A nanobody on a Vibrio signalling protein, read trial by trial

The target is a predicted signal-transduction protein containing cAMP-binding and CBS domains, from Vibrio; the chain shown may be only one domain of it. The binder is a nanobody, a single antibody domain that reaches its target mainly through three loops, CDR1, CDR2 and CDR3. All the structures here, and every gain, loss or lack of change described, are computed estimates, not laboratory measurements.

Target sequence: MVLEKTGENKKTLDIKKYAINLIIDLARIYGLAVECDSSNTEERFTRANERGMLSEDAYKNILNTYQYILMFRQHHQLEALKKGEEPDNHINPDSFGSFERGNLKDAFRIISSLQEAAKVRFAGRM

Starting nanobody sequence: QVQLQESGGGLVQAGGSLRLSCAASGTIFELLSSGWYRQAPGKEREFVATIYISGDTDYADSVKGRFTISRDNAKNTVYLQMNSLKPEDTAVYYCAVDDILDWGSAGEYPYWGQGTQVTVSS

The predicted pose of the binder on its target:
């Protein structure tokens, strides 16, 4: 069956592509580095922290960011279902108040910061 | 902080073409939207074209069919291909962008270039 999307994606952001998938990839990298047997994203970060590969601050920040983004996506998809619309991963930052826009920007900054840390720590392995 | 550098402006005869470039540098996560604006002497700055992270585009009615906005994500560079130029296209052309880490409302970009002059002679 052909996958069809409707609606406008002009100034919209794919939160799965630009947040969720990036966090999952970071968890995979850190999990492999500490030989974590679980495929669970949160467990991978927890093991990395326990084994000193991920600082307490970085661990808390990325875990809280992941939980926030998942909750944000869930609310977005629930709102689409309430309107009888097909849920997707595209959000429009212009539709949110300054508080939620700030939280989203902070979330992206935390993801970006951990990506940079991973590049430094695992040079040539990424 | 994002820095923008426009290039490609100049003098051209009516009916001619120019290609403007806008190279973005500095701390960039991913460009969310990129646009071109222009200001002729004695007039207010006006919208020309926008390209979004999705690849969708918007154009001012006055340039539709003649101008094409595009981007090269690997270079963080935005282009404006201007064909069938008219004397009324004469203006300073400004590039504006926002990034996922720092975005503004529609038409209120946080980062602007210094502009490049386009002059179309009769």
């Amino acid at each position: 069956m052909v996958l069809e999307k409707t609606g406008e994606n002009k100034k919209t952001l794919d939160i799965k592509k630009y947040a969720i998938n990036l966090i999952i990839d970071l968890a995979r990298i850190y999990g492999l580095a500490v030989e974590c047997d679980s495929s669970n994203t949160e467990e991978r970060f927890t093991r990395a922290n326990e084994r000193g590969m991920l600082s307490e601050d970085a661990y808390k920040n990325i875990l809280n960011t992941y939980q926030y983004i998942l909750m944000f996506r869930q609310h977005h998809q629930l709102e689409a279902l309430k309107k009888g619309e097909e849920p997707d991963n595209h959000i429009n930052p212009d539709s949110f108040g300054s508080f939620e826009r700030g939280n989203l920007k902070d979330a992206f900054r935390i993801i970006s910061s951990l990506q940079e840390a991973a590049k430094v720590r695992f040079a040539g392995r990424m | 902080q994002v820095q923008l550098q426009e290039s490609g402006g100049g003098l051209v005869q009516a009916g001619g073409s120019l290609r403007l470039s806008c190279a973005a540098s500095g701390t960039i996560f991913e460009l969310l939207s990129s646009g071109w604006y222009r200001q002729a002497p004695g007039k207010e700055r006006e919208f020309v074209a926008t390209i979004y992270i999705s690849g969708d585009t918007d154009y001012a009615d006055s340039v539709k069919g003649r101008f094409t906005i595009s981007r090269d994500n690997a270079k963080n560079t935005v282009y404006l291909q201007m064909n069938s130029l008219k004397p009324e296209d004469t203006a300073v052309y400004y590039c504006a962008v926002d990034d996922i880490l720092d975005w503004g409302s529609a038409g209120e970009y946080p980062y602007w270039g210094q502009g490049t002059q386009v002059t179309v002679s009769s």

Each chain is numbered straight through from its first residue, not by an antibody scheme. In the starting model, the nanobody sits across a helical face of the target and the loop beside it. The helices offer a largely nonpolar patch, including the target's Tyr18, Leu22 and Phe108, while the loop brings the positively charged Lys10 and Lys11. From CDR1, the binder's Phe29 lies against Leu22 and Ser112, Glu30 against Tyr18, and Leu32 against Lys11. From CDR2, Tyr52 covers both lysines, Ile53 meets Tyr18, and Asp56 and Asp58 approach Lys10, Asp58 forming a salt bridge. From CDR3, Asp98 pairs with Lys11, Ile100 and Leu101 cover the patch around Phe108, and Trp103 rests on Pro93, Arg101 and Lys105. This design is the first reference; a mutation replaces it only if the prediction improves.

Trial 1 makes the mutation Glu30→Tyr in CDR1. In the reference, Glu30 lies against the target's Tyr18. Our model suggests that Glu30→Tyr hinders recognition of the target, so the reference stays as it is. The variant has no dependable modelled placement, so its new contacts cannot be read. An aromatic side chain beside Tyr18 looks reasonable on paper, and the known contacts do not explain the loss.

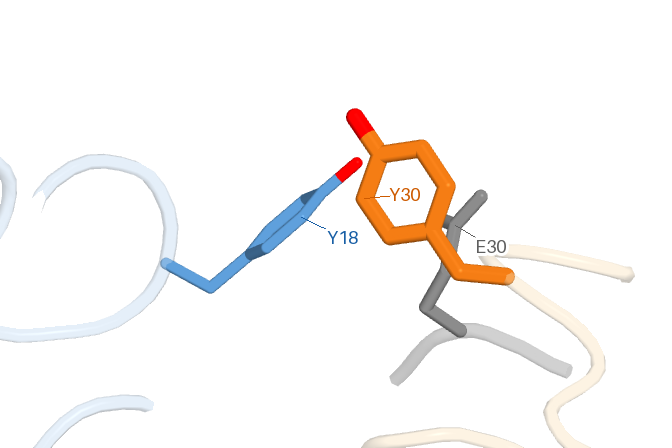
Close-up of Glu30→Tyr near the target's Tyr18, with the old side chain in gray, the new one in orange and the target's residue in blue. The close-ups each come from a single predicted structure, whose polar contacts are dashed; the description keeps to bonds found in a majority of the models.

Trial 2 makes Ile100→Leu in CDR3. Ile100 touches the target's Leu13, Tyr18 and Phe108. With this mutation, the interface is predicted to become weaker, and the reference is kept. The model does not settle on a trustworthy arrangement for Leu100. Leucine is as nonpolar as isoleucine and about the same size, but it branches differently, which may alter how it fits here.

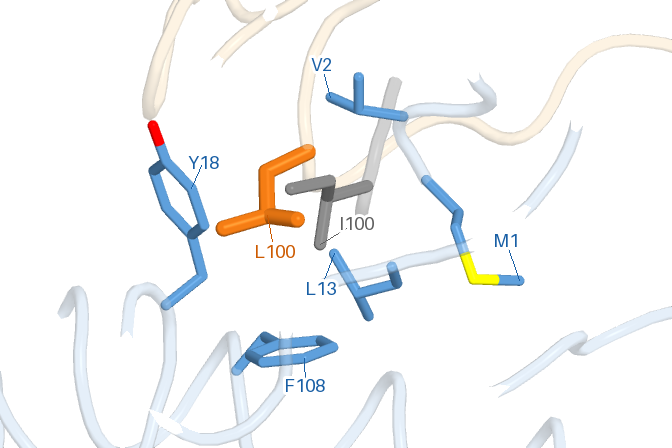
Close-up of Ile100→Leu with the target's Met1, Val2, Leu13, Tyr18 and Phe108.

Trial 3 makes Leu32→Gly in CDR1. Leu32 rests against the target's Lys11. Modelling suggests that, upon Leu32→Gly, the binder loses affinity for the target; the mutation is not carried forward. No new contacts can be assigned with confidence. Glycine has no side chain beyond a hydrogen, so the likely cost is the contact that leucine made with the lysine.

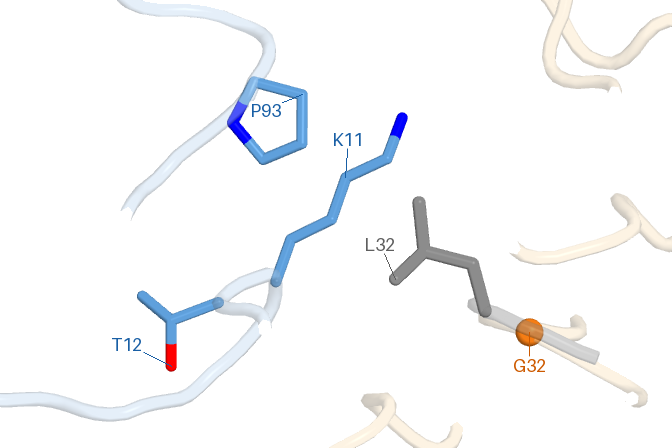
Close-up of Leu32→Gly, the variant laid onto the earlier design's pose, with the target's Lys11, Thr12 and Pro93.

Trial 4 returns to position 30 with Glu30→Asn. The residue being replaced is still the glutamate beside the target's Tyr18. Relative to the reference, Glu30→Asn is predicted to weaken the association with the target, and the glutamate stays. The placement of Asn30 is too uncertain to interpret. Asparagine is shorter and uncharged, so it may simply offer less to Tyr18.

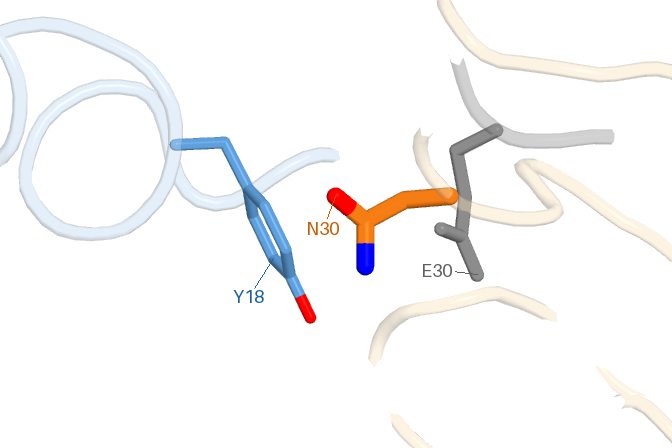
Close-up of Glu30→Asn near the target's Tyr18.

Trial 5 combines Phe29→Tyr/Glu30→Tyr/Ile100→Leu. In the reference, Phe29 touches the target's Leu22 and Ser112, Glu30 touches Tyr18, and Ile100 touches Leu13, Tyr18 and Phe108. Our model suggests that the combination hinders recognition of the target, and the reference is unchanged. None of the three new side chains can be placed reliably. Two of these mutations were already unfavorable alone, but this trial cannot divide the loss among the three.

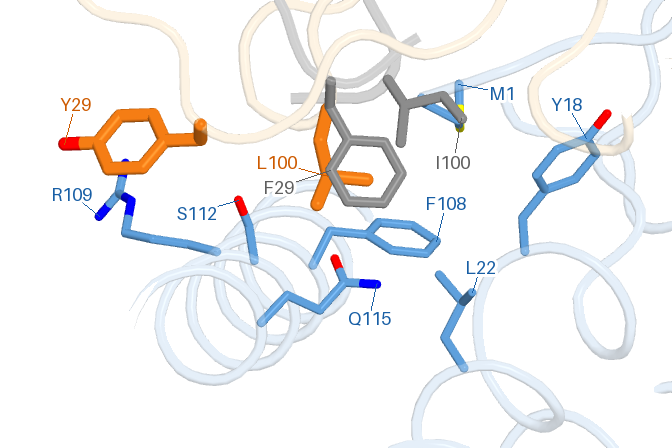
Close-up of Ile100→Leu and Phe29→Tyr with the target's Met1, Tyr18, Leu22, Phe108, Arg109, Ser112 and Gln115.

Trial 6 makes Leu101→Gln in CDR3. Leu101 lies against the target's Phe108 and Arg109, and its backbone hydrogen-bonds to Arg109. Under Leu101→Gln, the interface is expected to become weaker, so leucine is retained. The model gives no clear view of what Gln101 touches. A plausible reason is polarity: glutamine is a poorer partner than leucine for the nonpolar ring of Phe108.

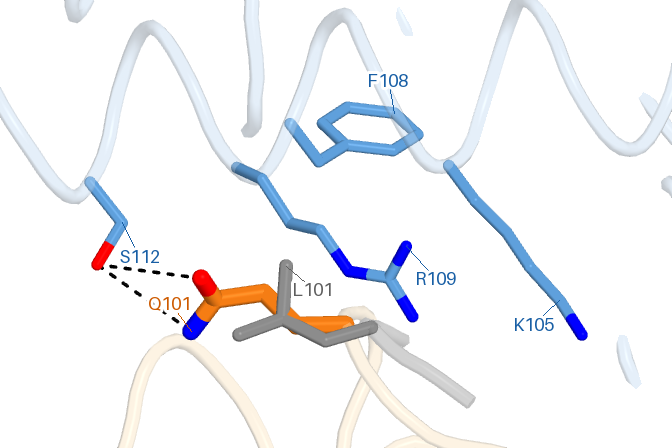
Close-up of Leu101→Gln with the target's Lys105, Phe108, Arg109 and Ser112.

Trial 7 combines Ser33→Asn/Tyr52→Glu/Ile100→Val. Ser33 makes only slight contact with the target's Lys11, Tyr52 covers Lys10 and Lys11, and Ile100 reaches Leu13, Tyr18 and Phe108. Modelling suggests that, upon this triple change, the binder loses affinity for the target, and none of it is kept. The new contacts remain unresolved. Glutamate's negative charge should suit two lysines, yet that is not enough to rescue the combination; which mutation does the harm is unknown.

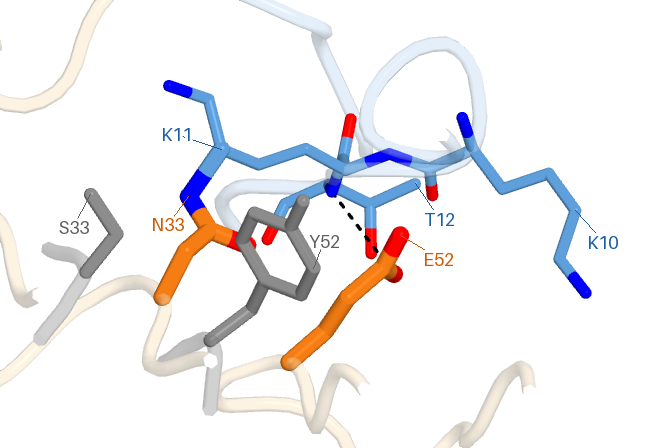
Close-up of Tyr52→Glu and Ser33→Asn with the target's Lys10, Lys11 and Thr12.

Trial 8 combines Tyr52→His/Ile100→Tyr/Leu101→Phe. The old residues are Tyr52 on the target's Lys10 and Lys11, Ile100 on Leu13, Tyr18 and Phe108, and Leu101 on Phe108 and Arg109. Relative to the reference, the combination is predicted to weaken the association with the target, so it is set aside. Its modelled placement is not reliable enough to list contacts. Two larger aromatic side chains in CDR3 may crowd the helical patch, though the histidine could also contribute.

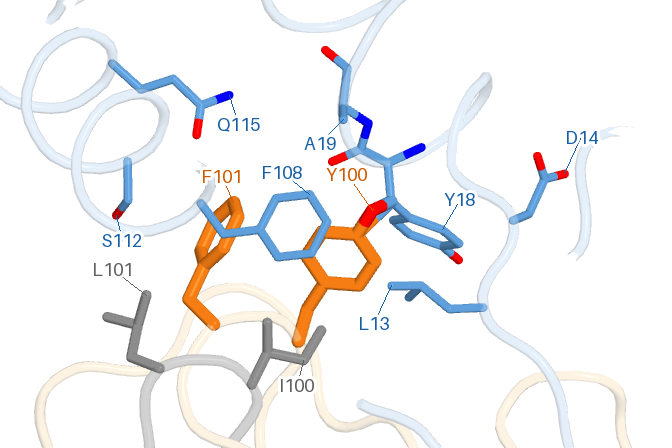
Close-up of Ile100→Tyr and Leu101→Phe with the target's Leu13, Asp14, Tyr18, Ala19, Phe108, Ser112 and Gln115.

Trial 9 makes Asp98→Glu in CDR3. Asp98 forms a salt bridge with the target's Lys11. Our model suggests that Asp98→Glu enhances recognition of the target, and this variant becomes the new reference. Glu98 now forms salt bridges with both Lys5 and Lys11 and also lies against Lys11, while the binder's Trp103 gains contact with Leu104. Glutamate carries the same charge on a longer side chain, which probably helps it reach the second lysine.

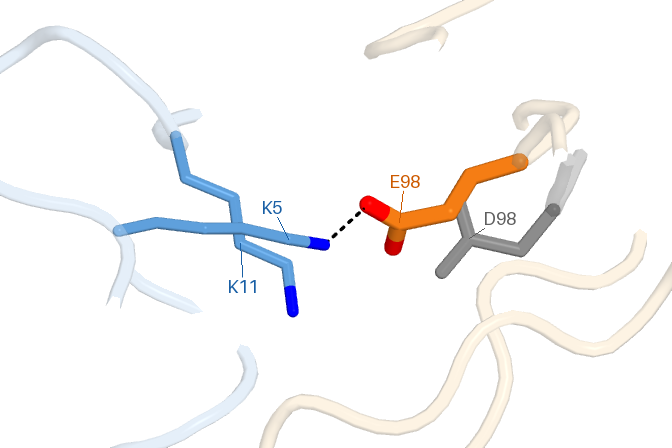
Close-up of Asp98→Glu with the target's Lys5 and Lys11.

Trial 10 makes Phe29→Tyr alone, on the reference that now carries Glu98. Phe29 touches the target's Leu22 and Ser112. Under Phe29→Tyr, the interface is predicted to become weaker, and phenylalanine stays. Yet the model shows added contacts: Tyr29's side chain hydrogen-bonds to the backbone of Tyr18 and touches Leu22, Phe108 and Ser112, while the binder's Ser54 hydrogen-bonds to the backbone of Lys10. The whole pose also shifts. These contacts do not explain the loss, a reminder that more contacts need not mean a better prediction.

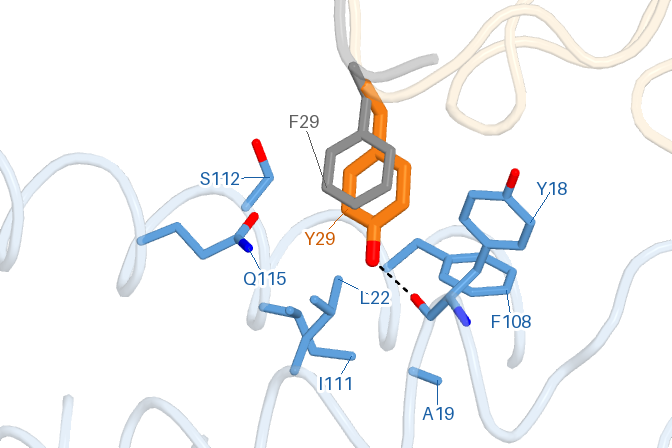
Close-up of Phe29→Tyr with the target's Tyr18, Ala19, Leu22, Phe108, Ile111, Ser112 and Gln115.

Trial 11 makes Ala106→Pro in CDR3. Ala106 only grazes the target's Asp94 and Arg101. Modelling suggests that, upon Ala106→Pro, the binder loses a great deal of affinity for the target; alanine is kept. The variant's own contacts cannot be determined. Since alanine contributes so little directly, the damage may come from proline's rigid ring restricting the loop.

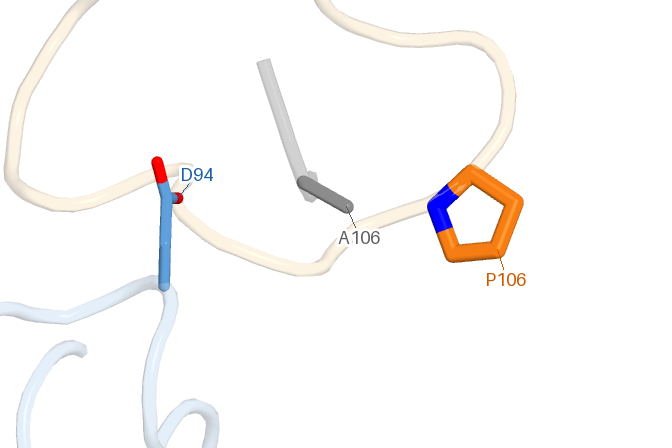
Close-up of Ala106→Pro, the variant laid onto the earlier design's pose, with the target's Asp94.

Trial 12 combines Phe29→Tyr/Ile100→Leu/Ser105→Pro. Phe29 touches the target's Leu22 and Ser112, Ile100 touches Leu13, Tyr18 and Phe108, and Ser105 barely meets Arg101. Relative to the reference, the combination is predicted to strengthen the association with the target by a large margin, and all three mutations are carried forward. The pose shifts again. Tyr29's side chain hydrogen-bonds to the backbone of Tyr18 and touches Leu22, Phe108, Ile111 and Ser112; Leu100 touches Leu13 and Phe108; Pro105 lies on Arg101. Elsewhere in the binder, Leu32 reaches Pro93, Ile53 reaches Leu13, and Ser54 hydrogen-bonds to the backbone of Lys10, while Leu101 loses Ser112 and Gly104 loses its backbone hydrogen bond to Arg101. Phe29→Tyr alone was unfavorable on this same reference, so the gain depends on the company it keeps. The separate shares of Leu100 and Pro105 are unknown.

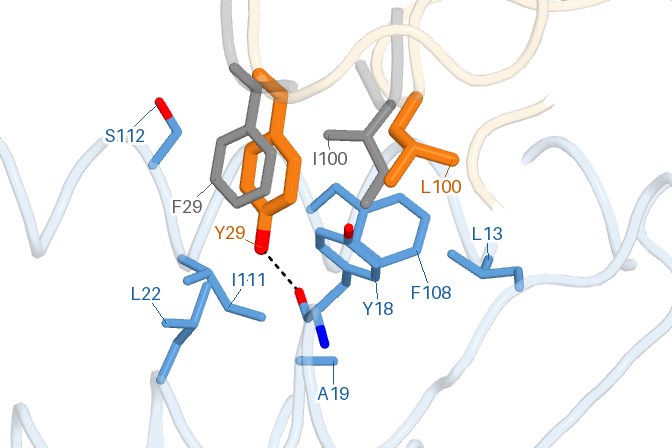
Close-up of Phe29→Tyr and Ile100→Leu with the target's Leu13, Tyr18, Ala19, Leu22, Phe108, Ile111 and Ser112.

Trial 13 makes Tyr52→Phe in CDR2. Tyr52 lies across the target's Lys10 and Lys11. Our model suggests that Tyr52→Phe hinders recognition of the target, so tyrosine remains. Phe52 still covers the same two lysines, and the listed contacts show no difference. The mutation removes only a hydroxyl, so that polar group may matter in this charged setting.

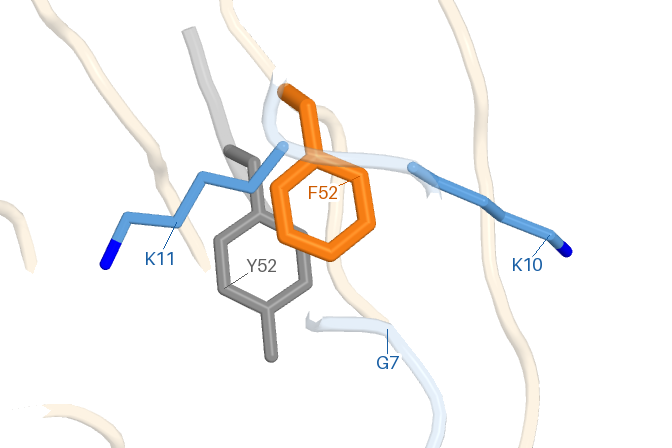
Close-up of Tyr52→Phe with the target's Gly7, Lys10 and Lys11.

Trial 14 makes Glu30→Tyr again, now on the reference carrying Tyr29, Glu98, Leu100 and Pro105. Glu30 still touches the target's Tyr18. Under Glu30→Tyr, the interface is predicted to become stronger, and the variant becomes the new reference. Tyr30 touches both Tyr18 and Leu22, so its larger aromatic surface probably helps. The same mutation was unfavorable on the starting design, and also in trial 5 beside Tyr29 and Leu100, when Glu98 and Pro105 were absent. Its value therefore depends on its surroundings.

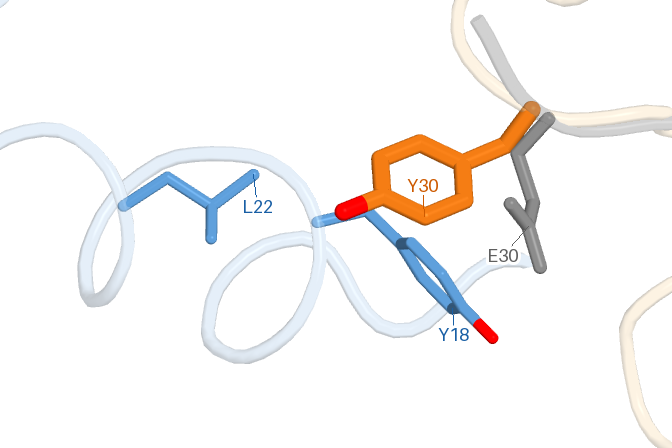
Close-up of Glu30→Tyr with the target's Tyr18 and Leu22.

Trial 15 makes Tyr30→Trp. Tyr30 touches the target's Tyr18 and Leu22. Modelling suggests that, upon Tyr30→Trp, the binder loses much of its affinity for the target, and tyrosine is kept. No credible set of contacts emerges for Trp30. Tryptophan is also aromatic but bulkier, so size may be the problem.

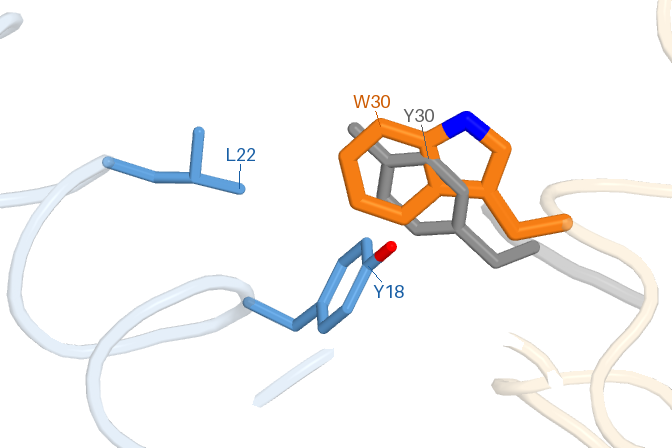
Close-up of Tyr30→Trp with the target's Tyr18 and Leu22.

Trial 16 combines Tyr29→His/Leu32→Ile/Leu100→Val. Tyr29's side chain hydrogen-bonds to the backbone of the target's Tyr18 and touches Leu22, Phe108, Ile111 and Ser112; Leu32 touches Lys11 and Pro93; Leu100 touches Leu13 and Phe108. Relative to the reference, the combination is predicted to weaken the association with the target severely, and it is not adopted. The resulting contacts are left undefined by the model. Histidine and valine are smaller than the residues they replace and may fill the patch less well, but the three effects cannot be separated.

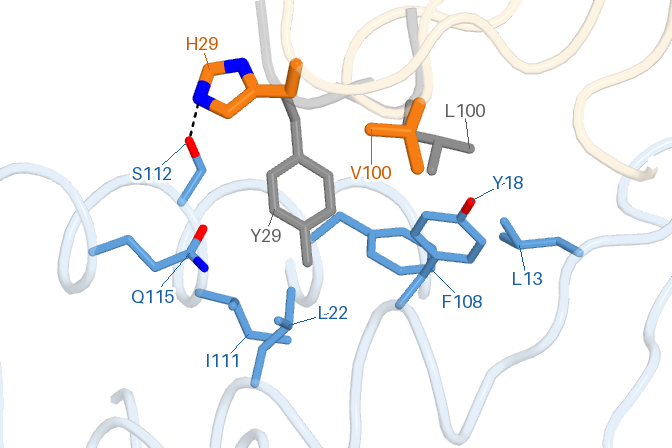
Close-up of Tyr29→His and Leu100→Val with the target's Leu13, Tyr18, Leu22, Phe108, Ile111, Ser112 and Gln115.

The best design overall is therefore the one from trial 14, carrying Phe29→Tyr/Glu30→Tyr/Asp98→Glu/Ile100→Leu/Ser105→Pro. It is predicted to bind far better than the starting nanobody.

Final nanobody sequence: QVQLQESGGGLVQAGGSLRLSCAASGTIYYLLSSGWYRQAPGKEREFVATIYISGDTDYADSVKGRFTISRDNAKNTVYLQMNSLKPEDTAVYYCAVEDLLDWGPAGEYPYWGQGTQVTVSS

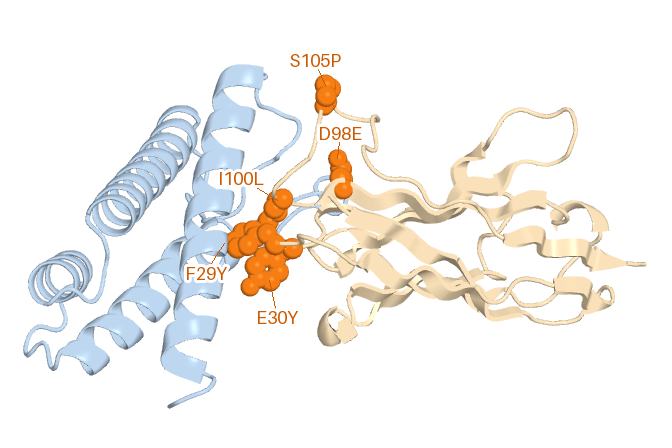
The whole final complex, with the target in pale blue, the binder in pale orange, and the side chains that differ from the start as orange spheres.

What does this target want from a binder? The predictions favor two kinds of chemistry side by side. Toward Lys5, Lys10 and Lys11, they favor negative charge with enough reach: glutamate at binder position 98 outperforms aspartate, and Asp58 keeps a salt bridge with Lys10 in the final model. Tyrosine at 52 is the safest choice, since phenylalanine is worse even with the same contacts, and the combinations bringing glutamate or histidine there also fail.

Toward Tyr18, Leu22 and Phe108, the predictions favor well-fitted nonpolar and aromatic side chains. Leucine suits position 101, where glutamine is unfavorable. Tyrosine at 29 and 30 and leucine at 100 belong to the best design, but each fared worse in at least one earlier setting, so they are best treated as a set with Glu98 and Pro105. Leucine at 32 is worth keeping, as glycine there is unfavorable. Trp103 makes broad contacts in the final model, but it was never varied, so its importance is only inferred.

The predictions advise against tryptophan at 30 and proline at 106, even though proline at 105 sits in the best design. The broader lesson is to judge a mutation in its context: a change that fails on one reference may deserve another try once its neighbors have changed.